A glutamine on one of the target's helices sits in the middle of this binding site, with a histidine one turn away and nonpolar side chains and a glycine-rich loop nearby. The target is an antitoxin Xre/MbcA/ParS-like toxin-binding domain-containing protein from Actinomycetes.

Its sequence is: MPTAVTTGQHARTARMDVHEVAAVLVQGLGPTLVAAMTGSKDRKLPSKWAKPDGPRPSADFTRRLQLGHRVWVALSESESEHVARQWFLGGNPVLHEDTPITAIREDRGSEVIEAVESFLRGDPDV

The starting minibinder is: MLARIDLPALGLRVEVYEDPRTGGYILVVFRPSGRVVSRHRFATEEQLLDKIAELILESLREAAAQ

Modelled complex:
Amino acid sequence: MPTAVTTGQHARTARMDVHEVAAVLVQGLGPTLVAAMTGSKDRKLPSKWAKPDGPRPSADFTRRLQLGHRVWVALSESESEHVARQWFLGGNPVLHEDTPITAIREDRGSEVIEAVESFLRGDPDV
Amino acid sequence: MLARIDLPALGLRVEVYEDPRTGGYILVVFRPSGRVVSRHRFATEEQLLDKIAELILESLREAAAQ
Repeated sequence: MPTAVTTGQHARTARMDVHEVAAVLVQGLGPTLVAAMTGSKDRKLPSKWAKPDGPRPSADFTRRLQLGHRVWVALSESESEHVARQWFLGGNPVLHEDTPITAIREDRGSEVIEAVESFLRGDPDV
Repeated sequence: MLARIDLPALGLRVEVYEDPRTGGYILVVFRPSGRVVSRHRFATEEQLLDKIAELILESLREAAAQ
């Protein structure tokens, strides 16, 4: 069951064109991290997705982009883009010391949402 | 604690620890309130110093943009 913190971001992401979603993520995380997060082996593909007339991501890529966008917007608007970037890059105990980048690539959406909601709610660090 | 580095332009504080289990390093990122944002583990000093340099450069870029 999603918490109130990310419910509005889920609806917002669902309304957006996937190319706009990709553009936000490439701006915030950079194309290399977006490729890692989606599992794309082509490091140039995220920048192409970010263009309105670019190729449309596959269903799997779209799902991971949408999850990443929901989490990115929740963190960057509640905290800052600098906090959000470091959160995506570091090991997370809710994710069993995996990074959120890895967990999103692995389609572990419920774990990722719990991790970001735990962080934003201010749960104890250990 | 091996080091503490404040990055006010980013709104972050960083602490560095030796990892006694592996002999490597742990870089912990905090927001100013003291809450942990993330933990980054490195096997070597070179990898650790690369991360620190990246954060310092990001902080300088952000300060110049403000």

Every structure here is computed, and every effect on binding is a judgment drawn from a modelled interface, with nothing measured. In what follows, residues numbered up to 66 belong to the binder, and higher numbers to the target.

Initially, the binder's fourth strand lies along the site, with V37 nestled among V83, Q86, W87 and F119. Each design modifies the parent sequence, meaning the best one so far.

What happens with the replacements L10→K, E54→Q and E58→M? Predicted binding is much weaker. In the parent, loop residue L10 rests against H82 and helix residue E58 hydrogen-bonds to it, while E54 has no steady partner. The new design cannot be placed reliably, perhaps because both H82 contacts are disturbed together.

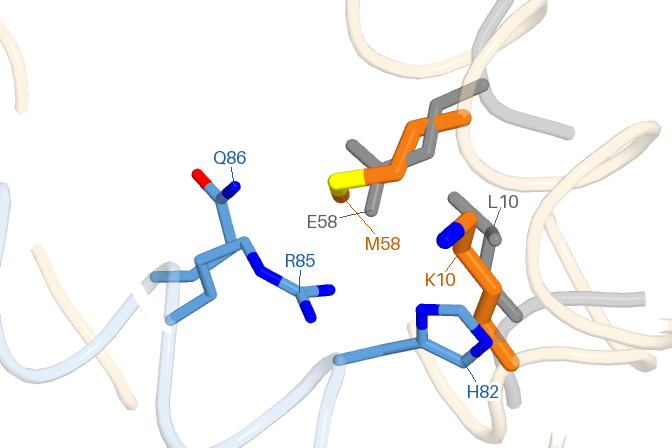
L10→K and E58→M near H82, R85 and Q86, with old side chains gray, new ones orange and target residues blue. Only one of the repeated predictions is pictured each time, with dashes for its possible hydrogen bonds; a bond that most other predictions lack is treated as absent in the text.

How about R35→V, V36→W, V37→I and E58→N? The predicted effect is strongly negative. I37 keeps the same neighbors and W36 adds P93, but V35 gives up arginine's hydrogen bonds to the F119 and D123 backbone, and N58 lets go of H82. The lost polar contacts may outweigh the added packing.

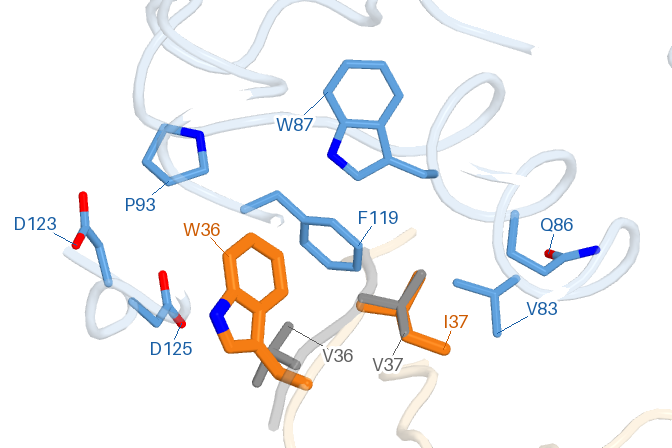
V37→I and V36→W among V83, Q86, W87, P93, F119 and D125.

What do L10→T, R31→H, R35→Y and E58→L do? Predicted binding is reduced. T10 still meets H82, but L58 does not. H31 and Y35 both hydrogen-bond to E79, possibly a poor exchange for R31's salt bridge and R35's bonds to the target backbone.

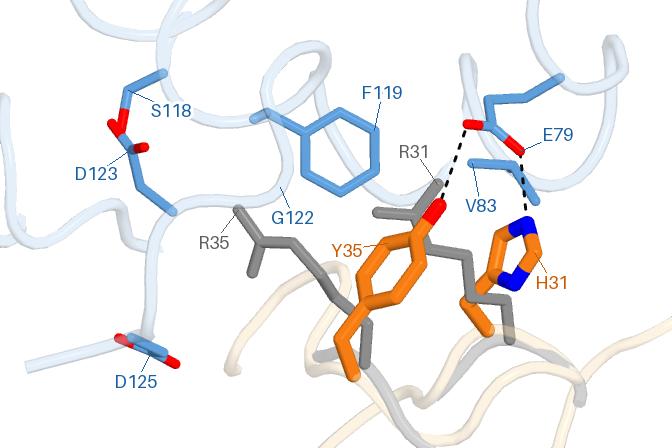
R35→Y and R31→H near E79, F119 and G122.

And L10→M, L55→T and E62→L? This design is predicted to be deleterious. M10 and L62 stay against H82, while T55 loses a glancing contact with Q86. The cost may be indirect, since V37 also leaves Q86 and E58 loses its hydrogen bond to H82.

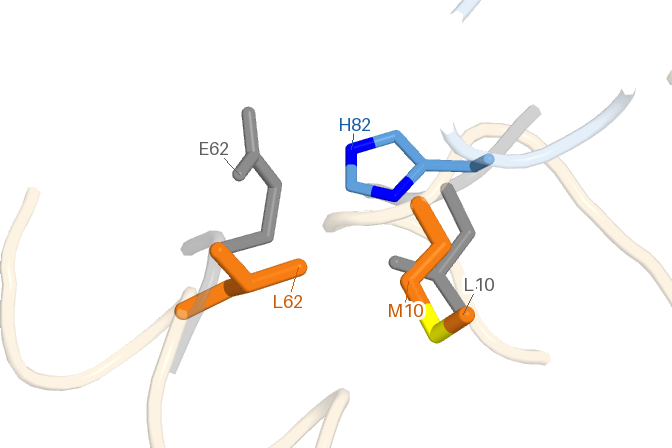
L10→M and E62→L around H82.

Where do L12→K, V36→Y, K51→L and E62→S lead? Predicted binding is far weaker, with no dependable arrangement of the complex. Leucine cannot reproduce K51's hydrogen bond to Q86, and K12 puts a charge where leucine grazed V83, though either explanation is conjecture.

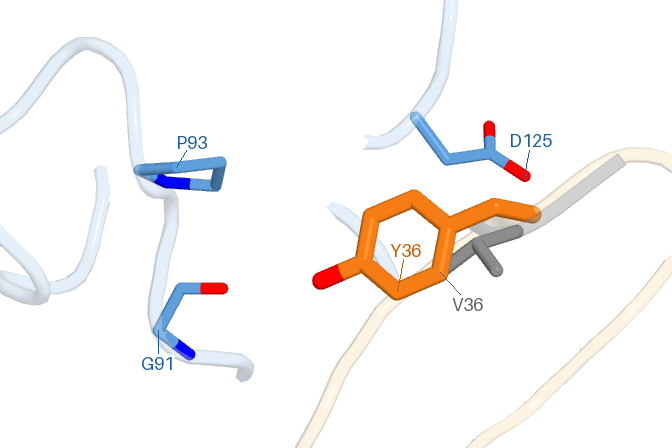
V36→Y laid onto the parent's pose, near G91, P93 and D125.

What does H40→F do alone? Predicted binding is improved, and this becomes the parent sequence. Both rings lie against L89 and G90 from the fourth strand, and nearby S38 now meets G90 too. The less polar phenylalanine probably suits a patch formed by a leucine and a glycine.

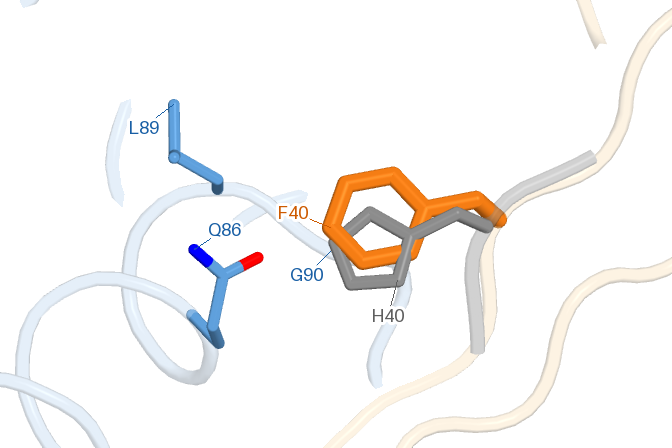
H40→F beside Q86, L89 and G90.

What follows from R21→E, V36→R, S38→A and L57→E? Predicted binding is essentially unchanged, so the parent stays. A38 loses serine's hydrogen bond to the Q86 backbone, while R36 bonds to the G91 backbone and joins R39 in pairing with E97. Gains and losses may cancel; positions 21 and 57 make no steady contact.

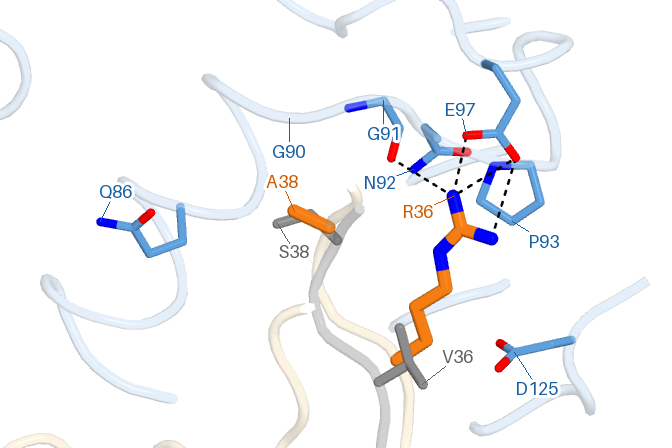
V36→R and S38→A near Q86, G90, G91, E97 and D125.

How does the fourth strand take R39→T, F40→M and R41→D? The predicted effect is strongly negative. T39 keeps the backbone hydrogen bond with G91 but loses arginine's bond to the V126 backbone, and M40 still covers L89 and G90. Removing two positive charges and adding a negative one plausibly sits badly with acidic E97, which R41 brushes in the parent.

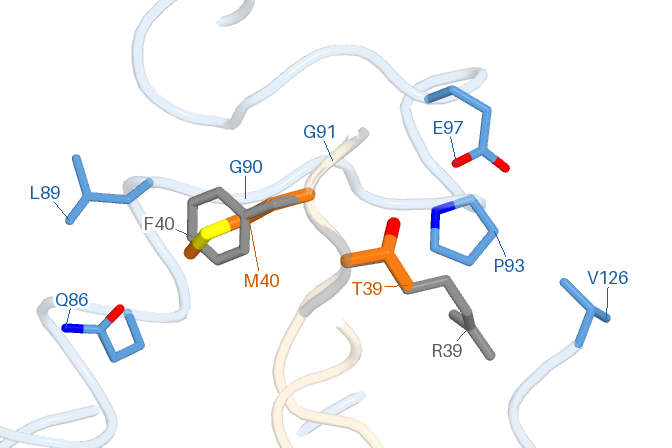
F40→M and R39→T near L89, G90, G91, E97 and V126.

What of E58→Q by itself? It is predicted to be neutral and is not kept. In this parent E58 forms a salt bridge with R85, whereas glutamine only skims Q86. A new hydrogen bond from E62 to H82 may compensate.

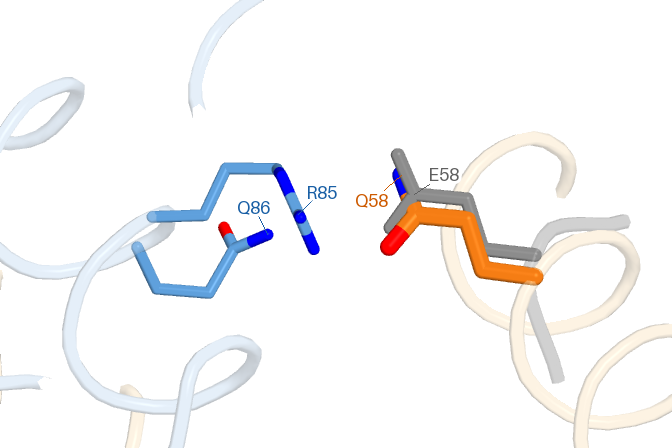
E58→Q beside R85 and Q86.

And V36→R by itself? Predicted binding is about the same, leaving the parent in place. Arginine adds contact with P93 and stays against D125, but the backbone hydrogen bond to D125 goes, in what looks like an even trade.

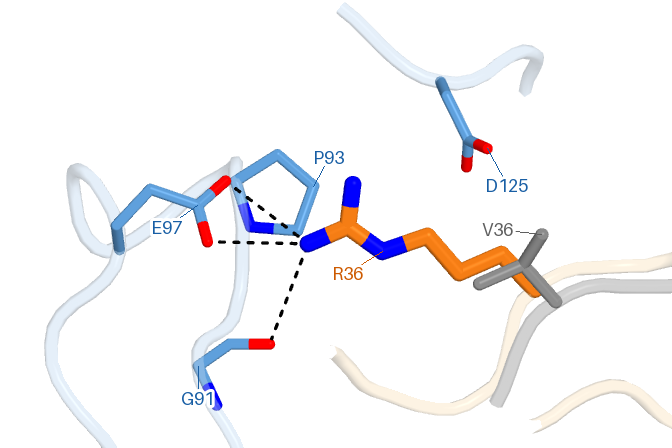
V36→R near G91, P93, E97 and D125.

What comes of R35→K, F40→W and L55→Y? Predicted binding is greatly reduced, and no trustworthy pose emerges. The original residues touch G122, the L89 patch and, lightly, Q86. Larger side chains at 40 and 55 might crowd the interface, but their effect cannot be separated from the lysine's.

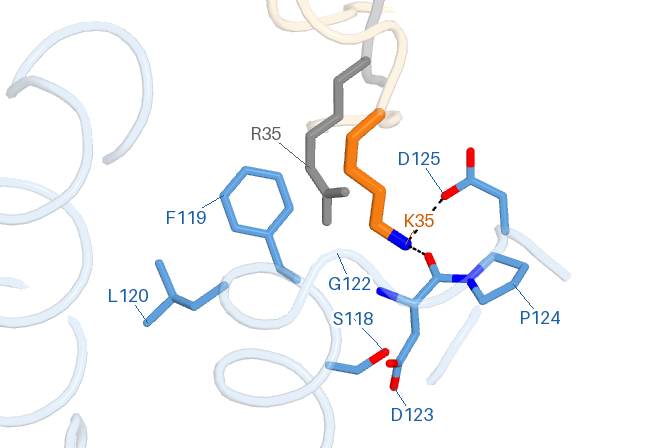
R35→K near F119, G122 and D123.

How do E18→P, S33→D and R61→E fare? They are predicted to be neutral and are not retained. None of these positions holds a steady target contact, before or after. Elsewhere, R39 pairs with D125 and E62 bonds to H82, while V36 loses its backbone bond to D125.

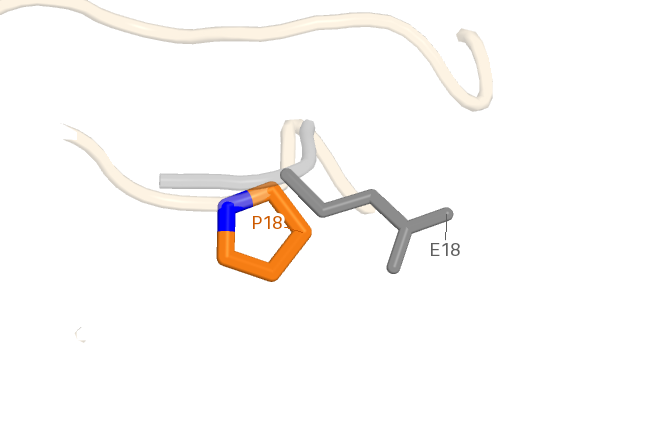
E18→P, with no target residue close enough to draw.

What about L10→I, V36→P and A53→R? Predicted binding is stronger, and all three enter the parent sequence. I10 remains against H82, P36 exchanges the D125 contacts for a faint touch on F119, and R53 has no steady partner. L55 now leans on Q86 and E58 on H82, suggesting a better-seated binder helix, though no single replacement can take the credit.

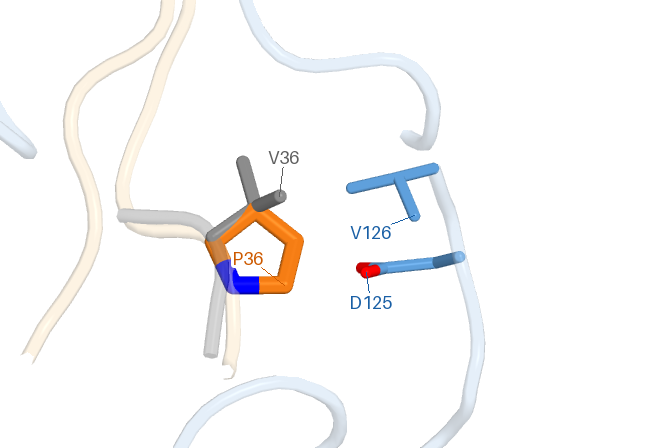
V36→P beside D125 and V126.

What happens with R35→K, R39→D, F40→V and E58→D? The combination is predicted to be highly deleterious. K35 bonds to the G122 backbone and D39 keeps the G91 bond, but V40 scarcely reaches L89 and G90, D58 loses H82, and L55 leaves Q86. The shorter side chains probably loosen the fit, and D39 may repel E97.

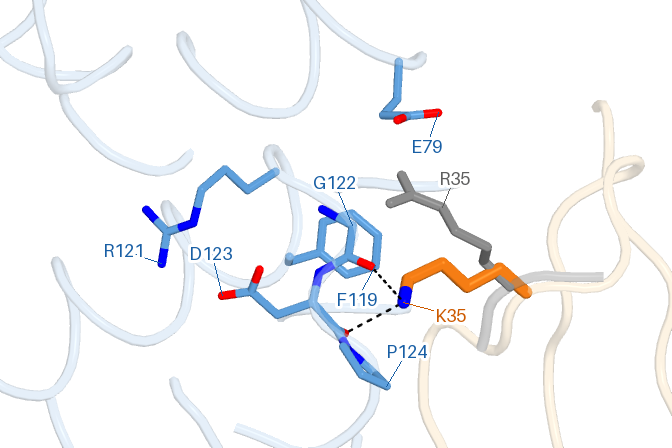
R35→K near E79, F119 and G122.

What do L12→Y, R35→K, V37→H and R39→T bring? The predicted effect is strongly negative, and the binder finds no convincing position on the target. In the parent, L12 rests on V83, R35 lies against G122, and R39 pairs backbones with G91. A larger, polar histidine at 37 may fit poorly among V83, W87 and F119, although any of the four replacements could contribute.

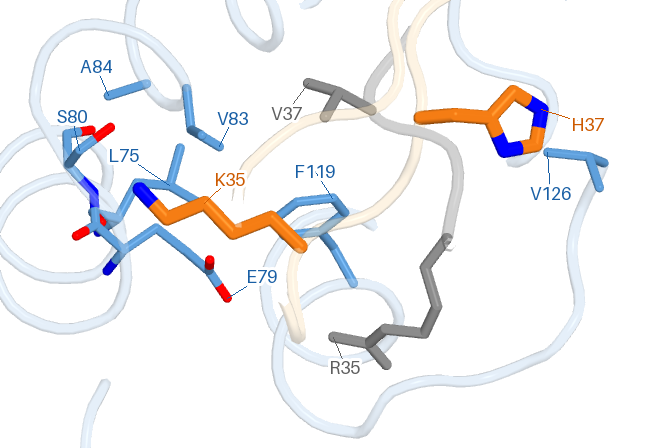
V37→H and R35→K laid onto the parent's pose, near E79, V83 and F119.

How about I10→Q, R39→Y and E58→H? Predicted binding is much weaker. Y39 spreads over G91, P93 and E97 and hydrogen-bonds to E97, and Q10 still meets H82. However, H58 hardly reaches H82 and L55 slips off Q86, so the trouble may lie along the helix or in the lost charge at 39.

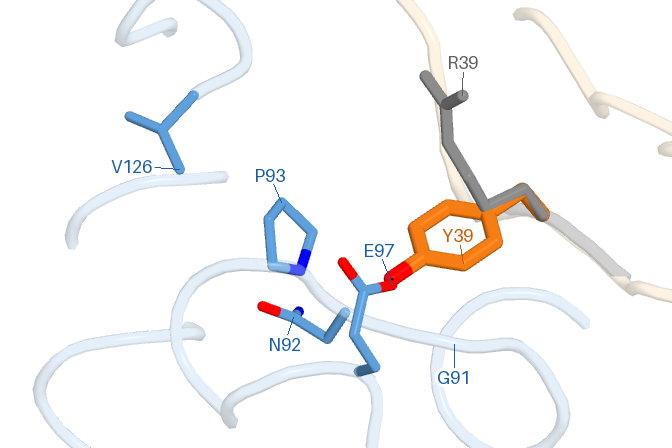
R39→Y near G91, P93 and E97.

Where do V37→L, R39→E and L55→R lead? Predicted binding is sharply reduced, and the complex is too uncertain for new contacts to be read. Judging from the parent, leucine may be too long for the space that V37 fills, E39 would bring a negative charge near E97, and R55 would put a long, charged side chain where leucine leans on Q86.

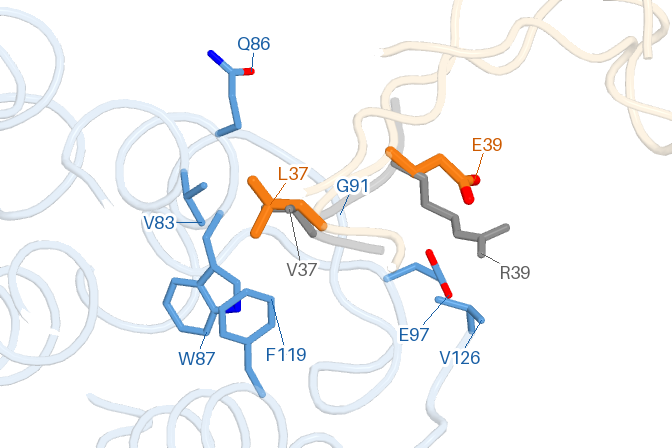
R39→E and V37→L laid onto the parent's pose, near V83, Q86, W87, G91, E97 and F119.

And what of R31→L, P36→R, L57→E and A65→R? Together they are predicted to be beneficial, and all four are carried forward. In its loop, L31 gives up arginine's contacts with E79 and F119 and settles against nonpolar V83. R35 takes over the salt bridge with E79 and bonds to the F119 backbone, while R36 meets D125 and R39 pairs with E97. Positions 57 and 65 have no steady partner. The gain may come from adding nonpolar packing while E79 keeps a positive partner, but the four replacements cannot be judged separately.

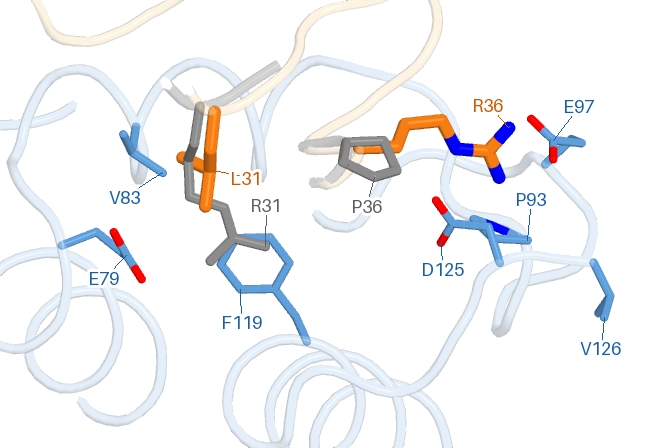
R31→L and P36→R near E79, V83, E97, F119 and D125.

This design is the best overall, with a confidently modelled interface and predicted binding far stronger than at the start. It differs from the starting minibinder by L10→I, R31→L, V36→R, H40→F, A53→R, L57→E and A65→R.

Its sequence is: MLARIDLPAIGLRVEVYEDPRTGGYILVVFLPSGRRVSRFRFATEEQLLDKIRELIEESLREAARQ

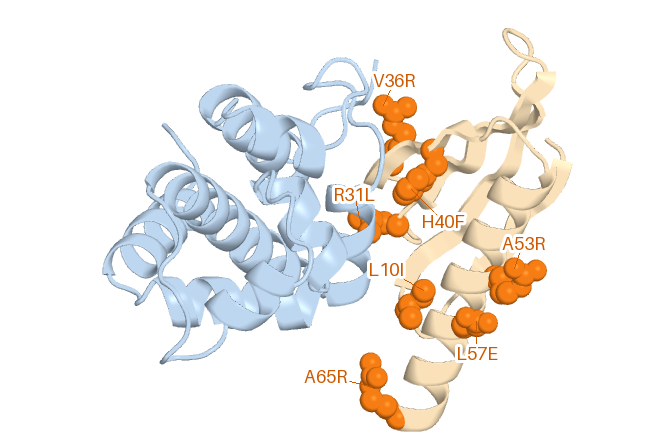
The whole final complex, with the target pale blue, the binder pale orange and the side chains that differ from the start as orange spheres.

What, then, does this target want from a binder? The predictions favor a strand laid across the site, with a compact valine at 37 among V83, Q86, W87 and F119, and a phenylalanine at 40 over L89 and G90. That phenylalanine is the only replacement predicted to help when made alone. They also favor arginines at 35 and 39, which reach the acidic E79 and E97 while bonding to the target backbone. Every design that replaces either arginine has weaker predicted binding, though always in company with other changes.

Along the target's helix, the predictions favor nonpolar side chains of moderate size, with I10 on H82, L12 and L31 on V83, and V29 and L55 on Q86. Polar partners complete that face, as K51 bonds to Q86, E58 and E62 bond to H82, and E58 also pairs with R85. There is some latitude: glutamine at 58 is predicted to be neutral, and position 36 accommodates valine, proline or arginine.

The choices to avoid are inferred from combined replacements, so they are less certain. The predictions disfavor acidic residues at 39, larger or polar side chains at 37, much smaller or larger ones at 40, and charged or polar residues in place of the nonpolar contacts at 10, 12 and 55.